User: An arginine on one strand of my target, the YhzD-like protein from Laceyella, meets two acidic side chains of a nanobody.

The target is: MYHMTVYSENGEVLIDQAVEAATDAAAKQEAHRLLQEKGYETKPHRVFHRTGRLVMFKPHQFDTKTSKATI

The starting nanobody is: QVQLAETGGGLVQPGGARTLSCAASESISSFFFTGWYRQAPGKPRELVAEISIDGEIFYGDSLKGRFTISRDNAANTVNLQMNNLAPEDTALYYCNADSFRYGRAKLYWGQGTQVTVSS

How do they fit together?

Reply: That arginine, Arg46, forms salt bridges with binder Glu50 and Asp98, numbering sequentially along each chain. Binder Phe32, Phe33 and Phe100 lie on the neighbouring strands, while the framework meets the target's loop around His60. Every structure and binding outcome here is a computer prediction, not a measurement. Each step is compared with the template, the best design so far.

User: With leucine in place of Ile53, would the binder hold on more firmly?

Reply: No, about as firmly as before, by prediction. In CDR2, isoleucine touches target Gly52, while leucine finds no lasting contact, so that touch seems dispensable. The template stays.

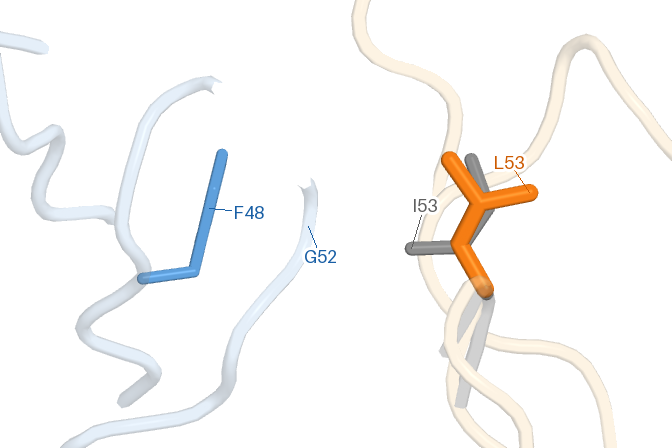
Leucine in place of Ile53 near target Phe48 and Gly52, with the old side chain gray, the new one orange and target residues blue. The close-ups each come from a single predicted structure, whose polar contacts are dashed; a bond that most other predictions lack is treated as absent in the text.

User: Does tyrosine in place of Ala105 make a weaker or stronger partner?

Reply: Far weaker, the prediction suggests. This CDR3 alanine sits against target Thr5 and Val13, its backbone hydrogen-bonded to Asp16. With tyrosine, no reliable complex emerges, perhaps because the ring cannot fit so near the strands.

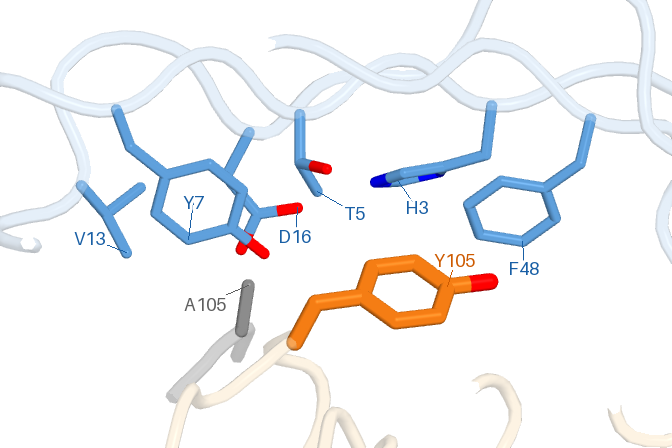
Tyrosine in place of Ala105, with target Thr5, Val13 and Asp16.

User: I need a binder at least as good as the template. Do methionine in place of Phe58 and arginine in place of Lys106 clear that bar?

Reply: Yes, and they are predicted to surpass it. Methionine keeps the CDR2 contacts with target Leu54 and Phe57, and arginine, like lysine, only grazes target Tyr7. Binder Tyr37, Leu47 and Phe100 gain contacts with target Pro59, Phe57 and Phe48, respectively. Flexible methionine may let the surfaces settle together, though neither substitution is tested alone. Both enter the template.

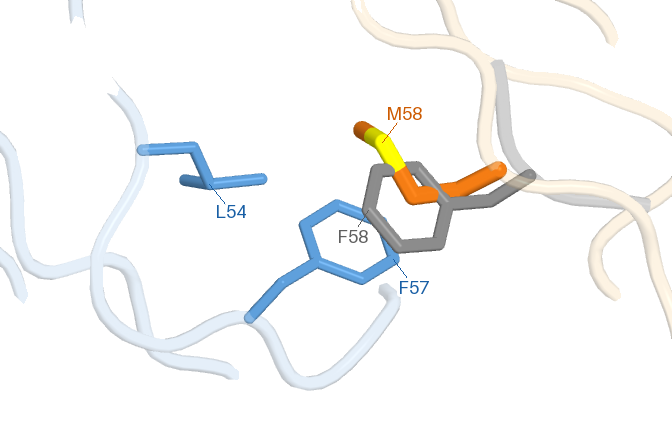
Methionine in place of Phe58, with target Leu54 and Phe57.

User: Good or bad for binding: valine in place of Asp54 and alanine in place of Asp98?

Reply: Very bad, as modelled. Asp54 touches target Gly52, while Asp98 pairs with Arg46 and hydrogen-bonds to His60. The variant has no dependable placement. Losing the salt bridge is a plausible cause, but valine could contribute.

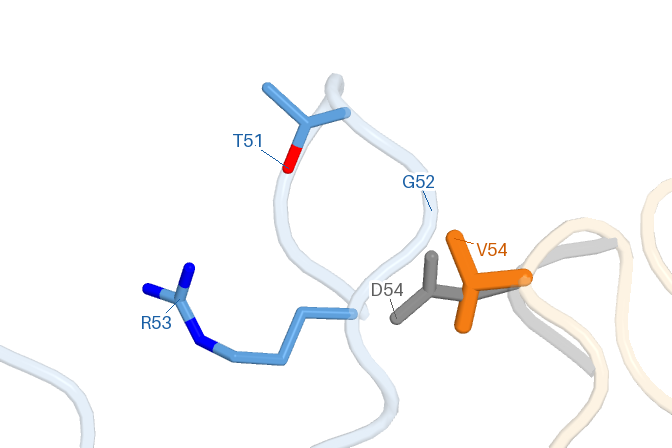
Valine in place of Asp54, laid onto the template's pose, with target Thr51, Gly52 and Arg53.

User: Is tryptophan in place of Phe100 likely to gain or lose affinity?

Reply: Likely neither; predicted affinity holds. Both rings rest on target His3 and Phe48. Tryptophan adds hydrogen bonds to His3 and Asp16, but these may only repay the cost of displacing water. The template keeps phenylalanine.

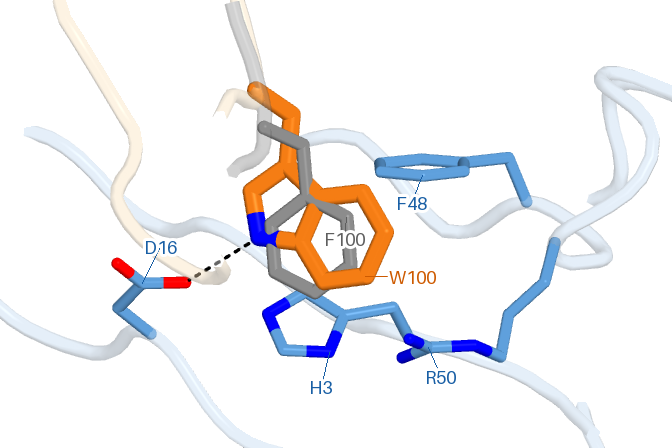
Tryptophan in place of Phe100, with target His3, Asp16 and Phe48.

User: Predict the consequence of threonine in place of Ala105 for target engagement.

Reply: Probably stronger engagement. Threonine retains the backbone bond to target Asp16 and adds hydrogen bonds to Thr5 and Asp16. Its compact hydroxyl side chain seems to suit a polar spot where tyrosine is too large. Binder Phe32 also reaches Gly52, and Asp98 switches its hydrogen bond from His60 to Tyr7. Threonine joins the template.

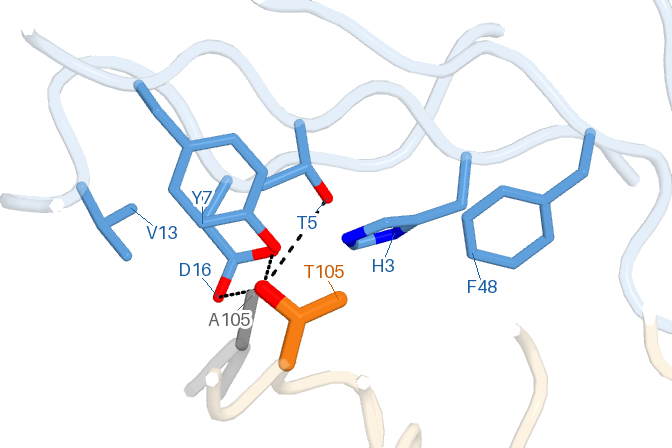
Threonine in place of Ala105, with target Thr5, Val13 and Asp16.

User: With asparagine in place of Asp98 and tyrosine in place of Leu107, would the binder hold on more firmly?

Reply: No, less firmly, by prediction. Neutral asparagine gives up the Arg46 salt bridge and Tyr7 hydrogen bond. Tyrosine keeps leucine's contact with target Tyr7 but leaves His60 and bonds to Gly11's backbone. Binder Tyr37 also loses a bond to Arg46. The missing charge may matter, though the substitutions are not separated.

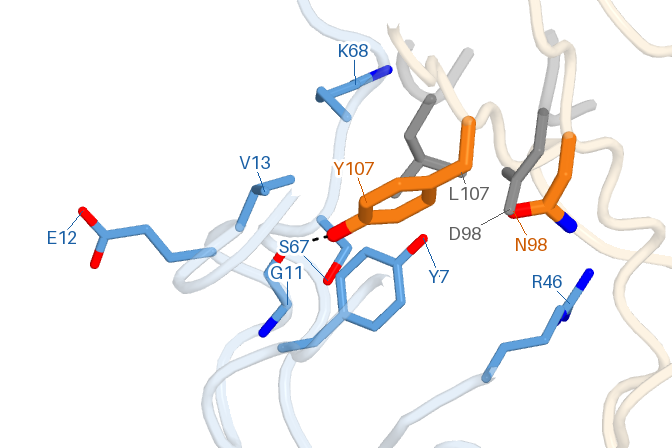
Asparagine in place of Asp98 and tyrosine in place of Leu107, with target Tyr7, Gly11 and Arg46.

User: Does histidine in place of Leu107 make a weaker or stronger partner?

Reply: Weaker, it appears from the model. Histidine touches target Tyr7 and His60 as leucine does, and even adds a hydrogen bond to His60. The contacts do not explain the drop.

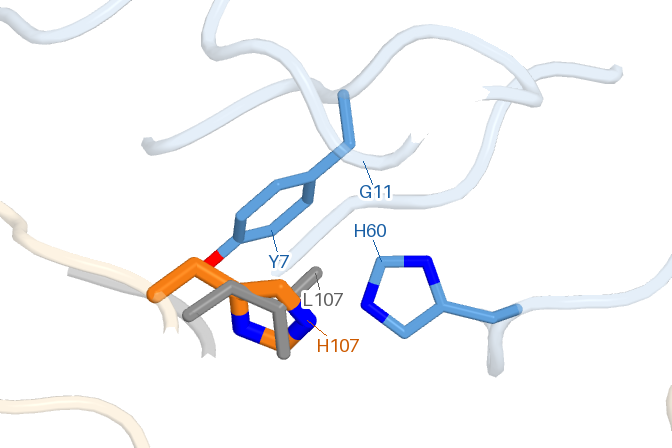
Histidine in place of Leu107, with target Tyr7, Gly11 and His60.

User: Does valine in place of Phe32 at least equal the template?

Reply: Yes, it is predicted to match it. This CDR1 position loses target Gly52 but still touches Phe48, and binder Leu107 picks up Gly11. A smaller hydrophobic group seems sufficient here, but with no gain, phenylalanine stays.

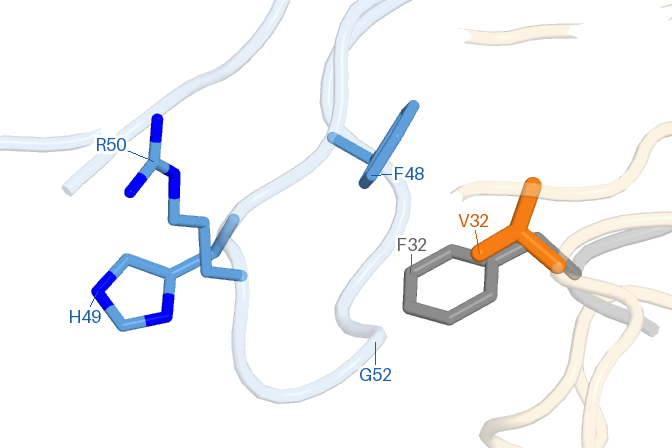
Valine in place of Phe32, with target Phe48 and Gly52.

User: Good or bad for binding: leucine in place of Asp54 and aspartate in place of Leu107?

Reply: Good, as modelled. Leucine extends the contact from target Gly52 to Arg53, while aspartate leaves His60 and only skims Tyr7 and Gly11. The binder shifts: its Phe32 reaches Thr51, Glu56 meets Arg53, and Arg45 bonds to Phe62 backbone to backbone, while some contacts, including Tyr37's bond to Arg46, disappear. Leucine may suit the nonpolar stem of Arg53, but the credit belongs to the pair. Both enter the template.

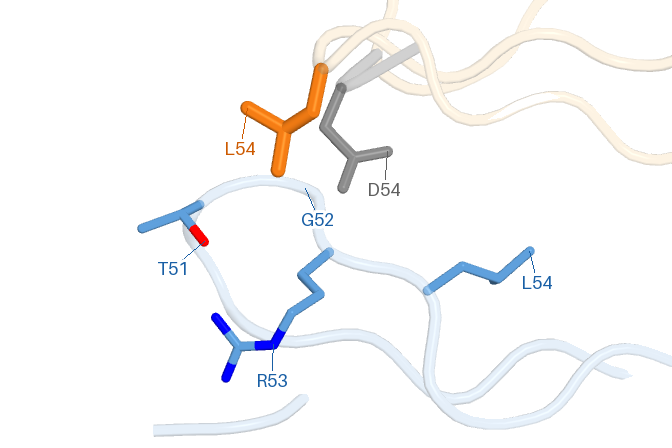
Leucine in place of Asp54, with target Thr51, Gly52 and Arg53.

User: Are tyrosine in place of Phe33 and tyrosine in place of Phe100 likely to gain or lose affinity?

Reply: Likely to lose a great deal, as computed. Phe33 covers target Arg46, Phe48 and Leu54, and Phe100 covers His3 and Phe48. With tyrosines, the model finds no convincing arrangement. Either added hydroxyl might be crowded or buried without a partner.

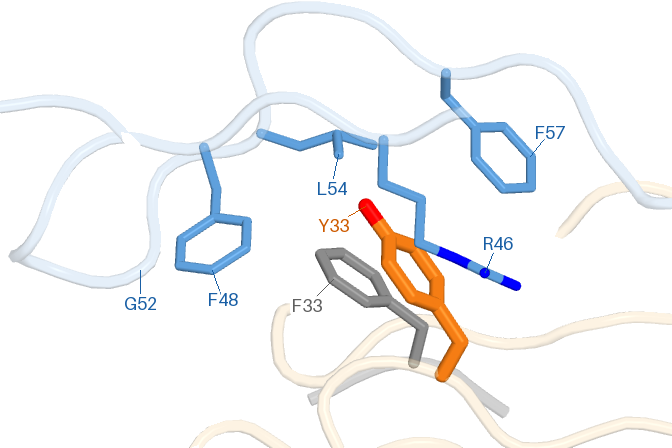
Tyrosine in place of Phe33, with target Arg46, Phe48 and Leu54.

User: Predict the consequence of tyrosine in place of Phe32 and leucine in place of Phe100.

Reply: Probably much weaker engagement. Tyrosine keeps target Phe48, Arg50 and Gly52, loses Thr51, and bonds to Arg50's backbone. Leucine still touches His3 and Phe48. Such modest contact changes do not account for so large a fall.

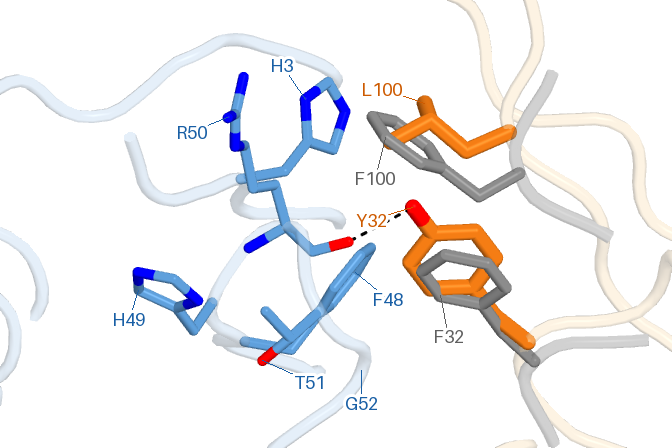
Tyrosine in place of Phe32 and leucine in place of Phe100, with target His3, Phe48 and Arg50.

User: With arginine in place of Phe32 and tyrosine in place of Ile53, would the binder hold on more firmly?

Reply: No, far less firmly, by prediction. Phe32 spans target Phe48 and the Arg50 to Gly52 loop, which Ile53 only brushes. The variant's position on the target is left uncertain. Arginine may be repelled by that positively charged loop, or tyrosine may crowd it.

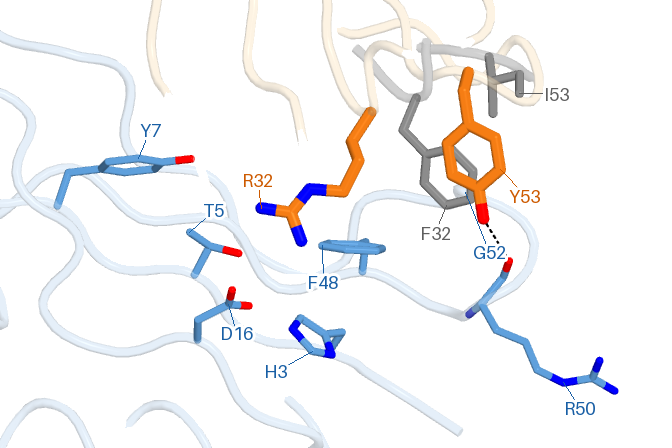
Arginine in place of Phe32 and tyrosine in place of Ile53, with target Phe48, Arg50 and Gly52.

User: Does leucine in place of Phe100, alone, make a weaker or stronger partner?

Reply: Far weaker, the prediction suggests. Leucine still meets target His3 and Phe48, while binder Phe32 loses Thr51 and Asn96 gains a bond to Arg46. Since tryptophan is tolerated in an earlier template, a flat aromatic face probably matters. Leucine alone could explain the earlier fall alongside tyrosine at 32.

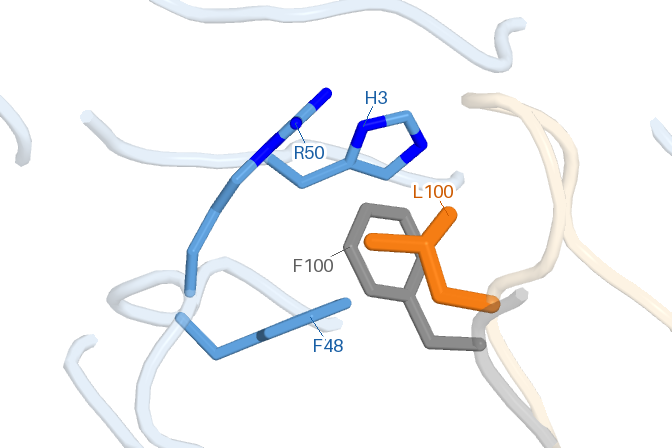
Leucine in place of Phe100, with target His3, Phe48 and Arg50.

User: Do serine in place of Phe100 and leucine in place of Asp107 at least equal the template?

Reply: No, they are predicted to fall short. Serine loses hold of target His3 and Phe48, while leucine regains Tyr7 and His60. The binder shifts, taking Phe32 off the Arg50 to Gly52 loop and restoring Asp98's bond to His60. These regained contacts may explain why losing the ring costs less here than with leucine at 100.

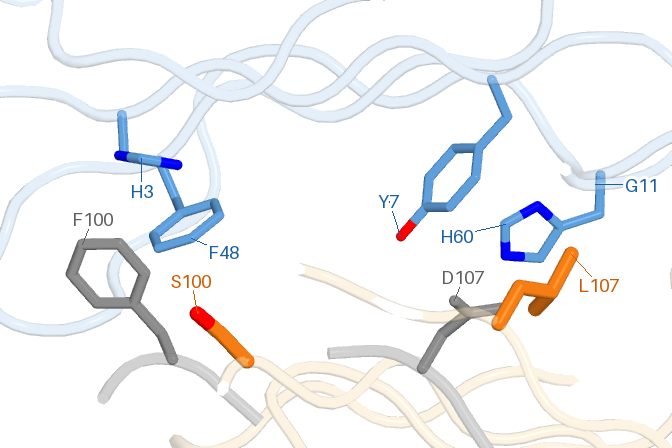
Serine in place of Phe100 and leucine in place of Asp107, with target His3, Tyr7, Phe48 and His60.

User: Good or bad for binding: alanine in place of the binder's Leu54 and tryptophan in place of Arg104?

Reply: Bad, as modelled. Alanine loses target Arg53 and only grazes Thr51 and Gly52. Tryptophan, like arginine, hardly reaches Asp16. Binder Thr105 also loses its bond to Thr5. Alanine may be too short for the loop, though tryptophan could be disturbing its neighbour.

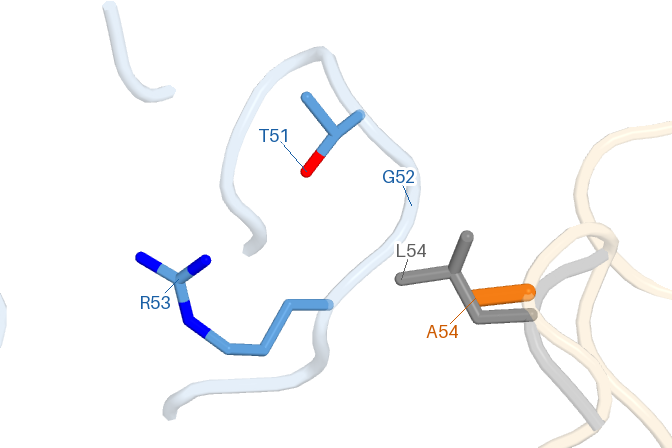
Alanine in place of binder Leu54, with target Thr51, Gly52 and Arg53.

User: Is asparagine in place of Ser52 likely to gain or lose affinity?

Reply: Likely neither; predicted affinity holds. Serine just brushes target Gly52, whereas asparagine bonds to its backbone, and binder Thr105 gains Phe48. However, binder Glu56 loses target Arg53 and its bond to target Leu54's backbone, so the changes may cancel. Serine stays.

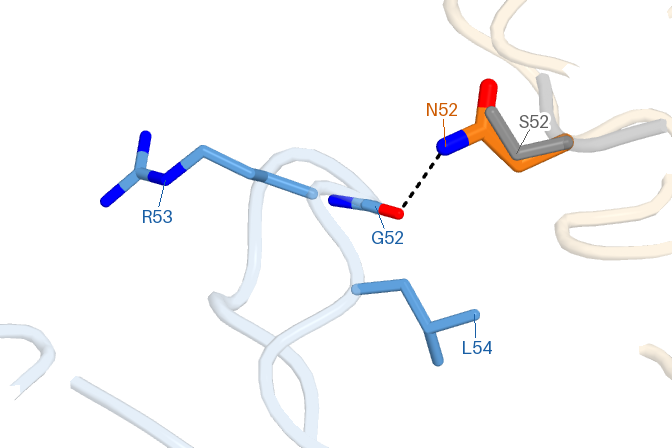
Asparagine in place of Ser52, with target Gly52, Arg53 and Leu54.

User: Which design is best overall, and what does this target want?

Reply: The best carries Leu54, Met58, Thr105, Arg106 and Asp107. It is predicted to bind far better than the start, with a confidently modelled interface.

Its sequence is: QVQLAETGGGLVQPGGARTLSCAASESISSFFFTGWYRQAPGKPRELVAEISILGEIMYGDSLKGRFTISRDNAANTVNLQMNNLAPEDTALYYCNADSFRYGRTRDYWGQGTQVTVSS

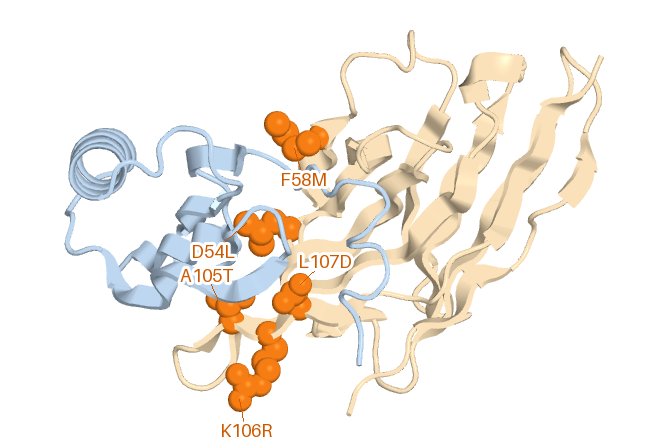
The final complex, with the target pale blue, the binder pale orange and side chains that differ from the start as orange spheres.

The predictions favor an aromatic face at binder position 100, phenylalanine or tryptophan, over target His3 and Phe48, and a small hydrogen-bonding threonine at 105 beside Thr5 and Asp16. They support keeping Phe33 and the acidic Asp98 at Arg46, though both are only changed in pairs. Position 32 accepts phenylalanine or valine against Phe48.

Leucine at 54 along target Gly52 and Arg53 is favored together with aspartate at 107, as is methionine at 58 on Phe57 together with arginine at 106. Glu50's salt bridge to Arg46 and the framework contacts from Pro59 to Phe62 persist, but go untested.

The predictions disfavor tyrosine at 105, leucine at 100 and histidine at 107, along with the combinations that neutralize 98, put arginine at 32, add hydroxyls at 33 and 100, or shrink 54 to alanine. An extra hydrogen bond does not by itself promise better predicted binding.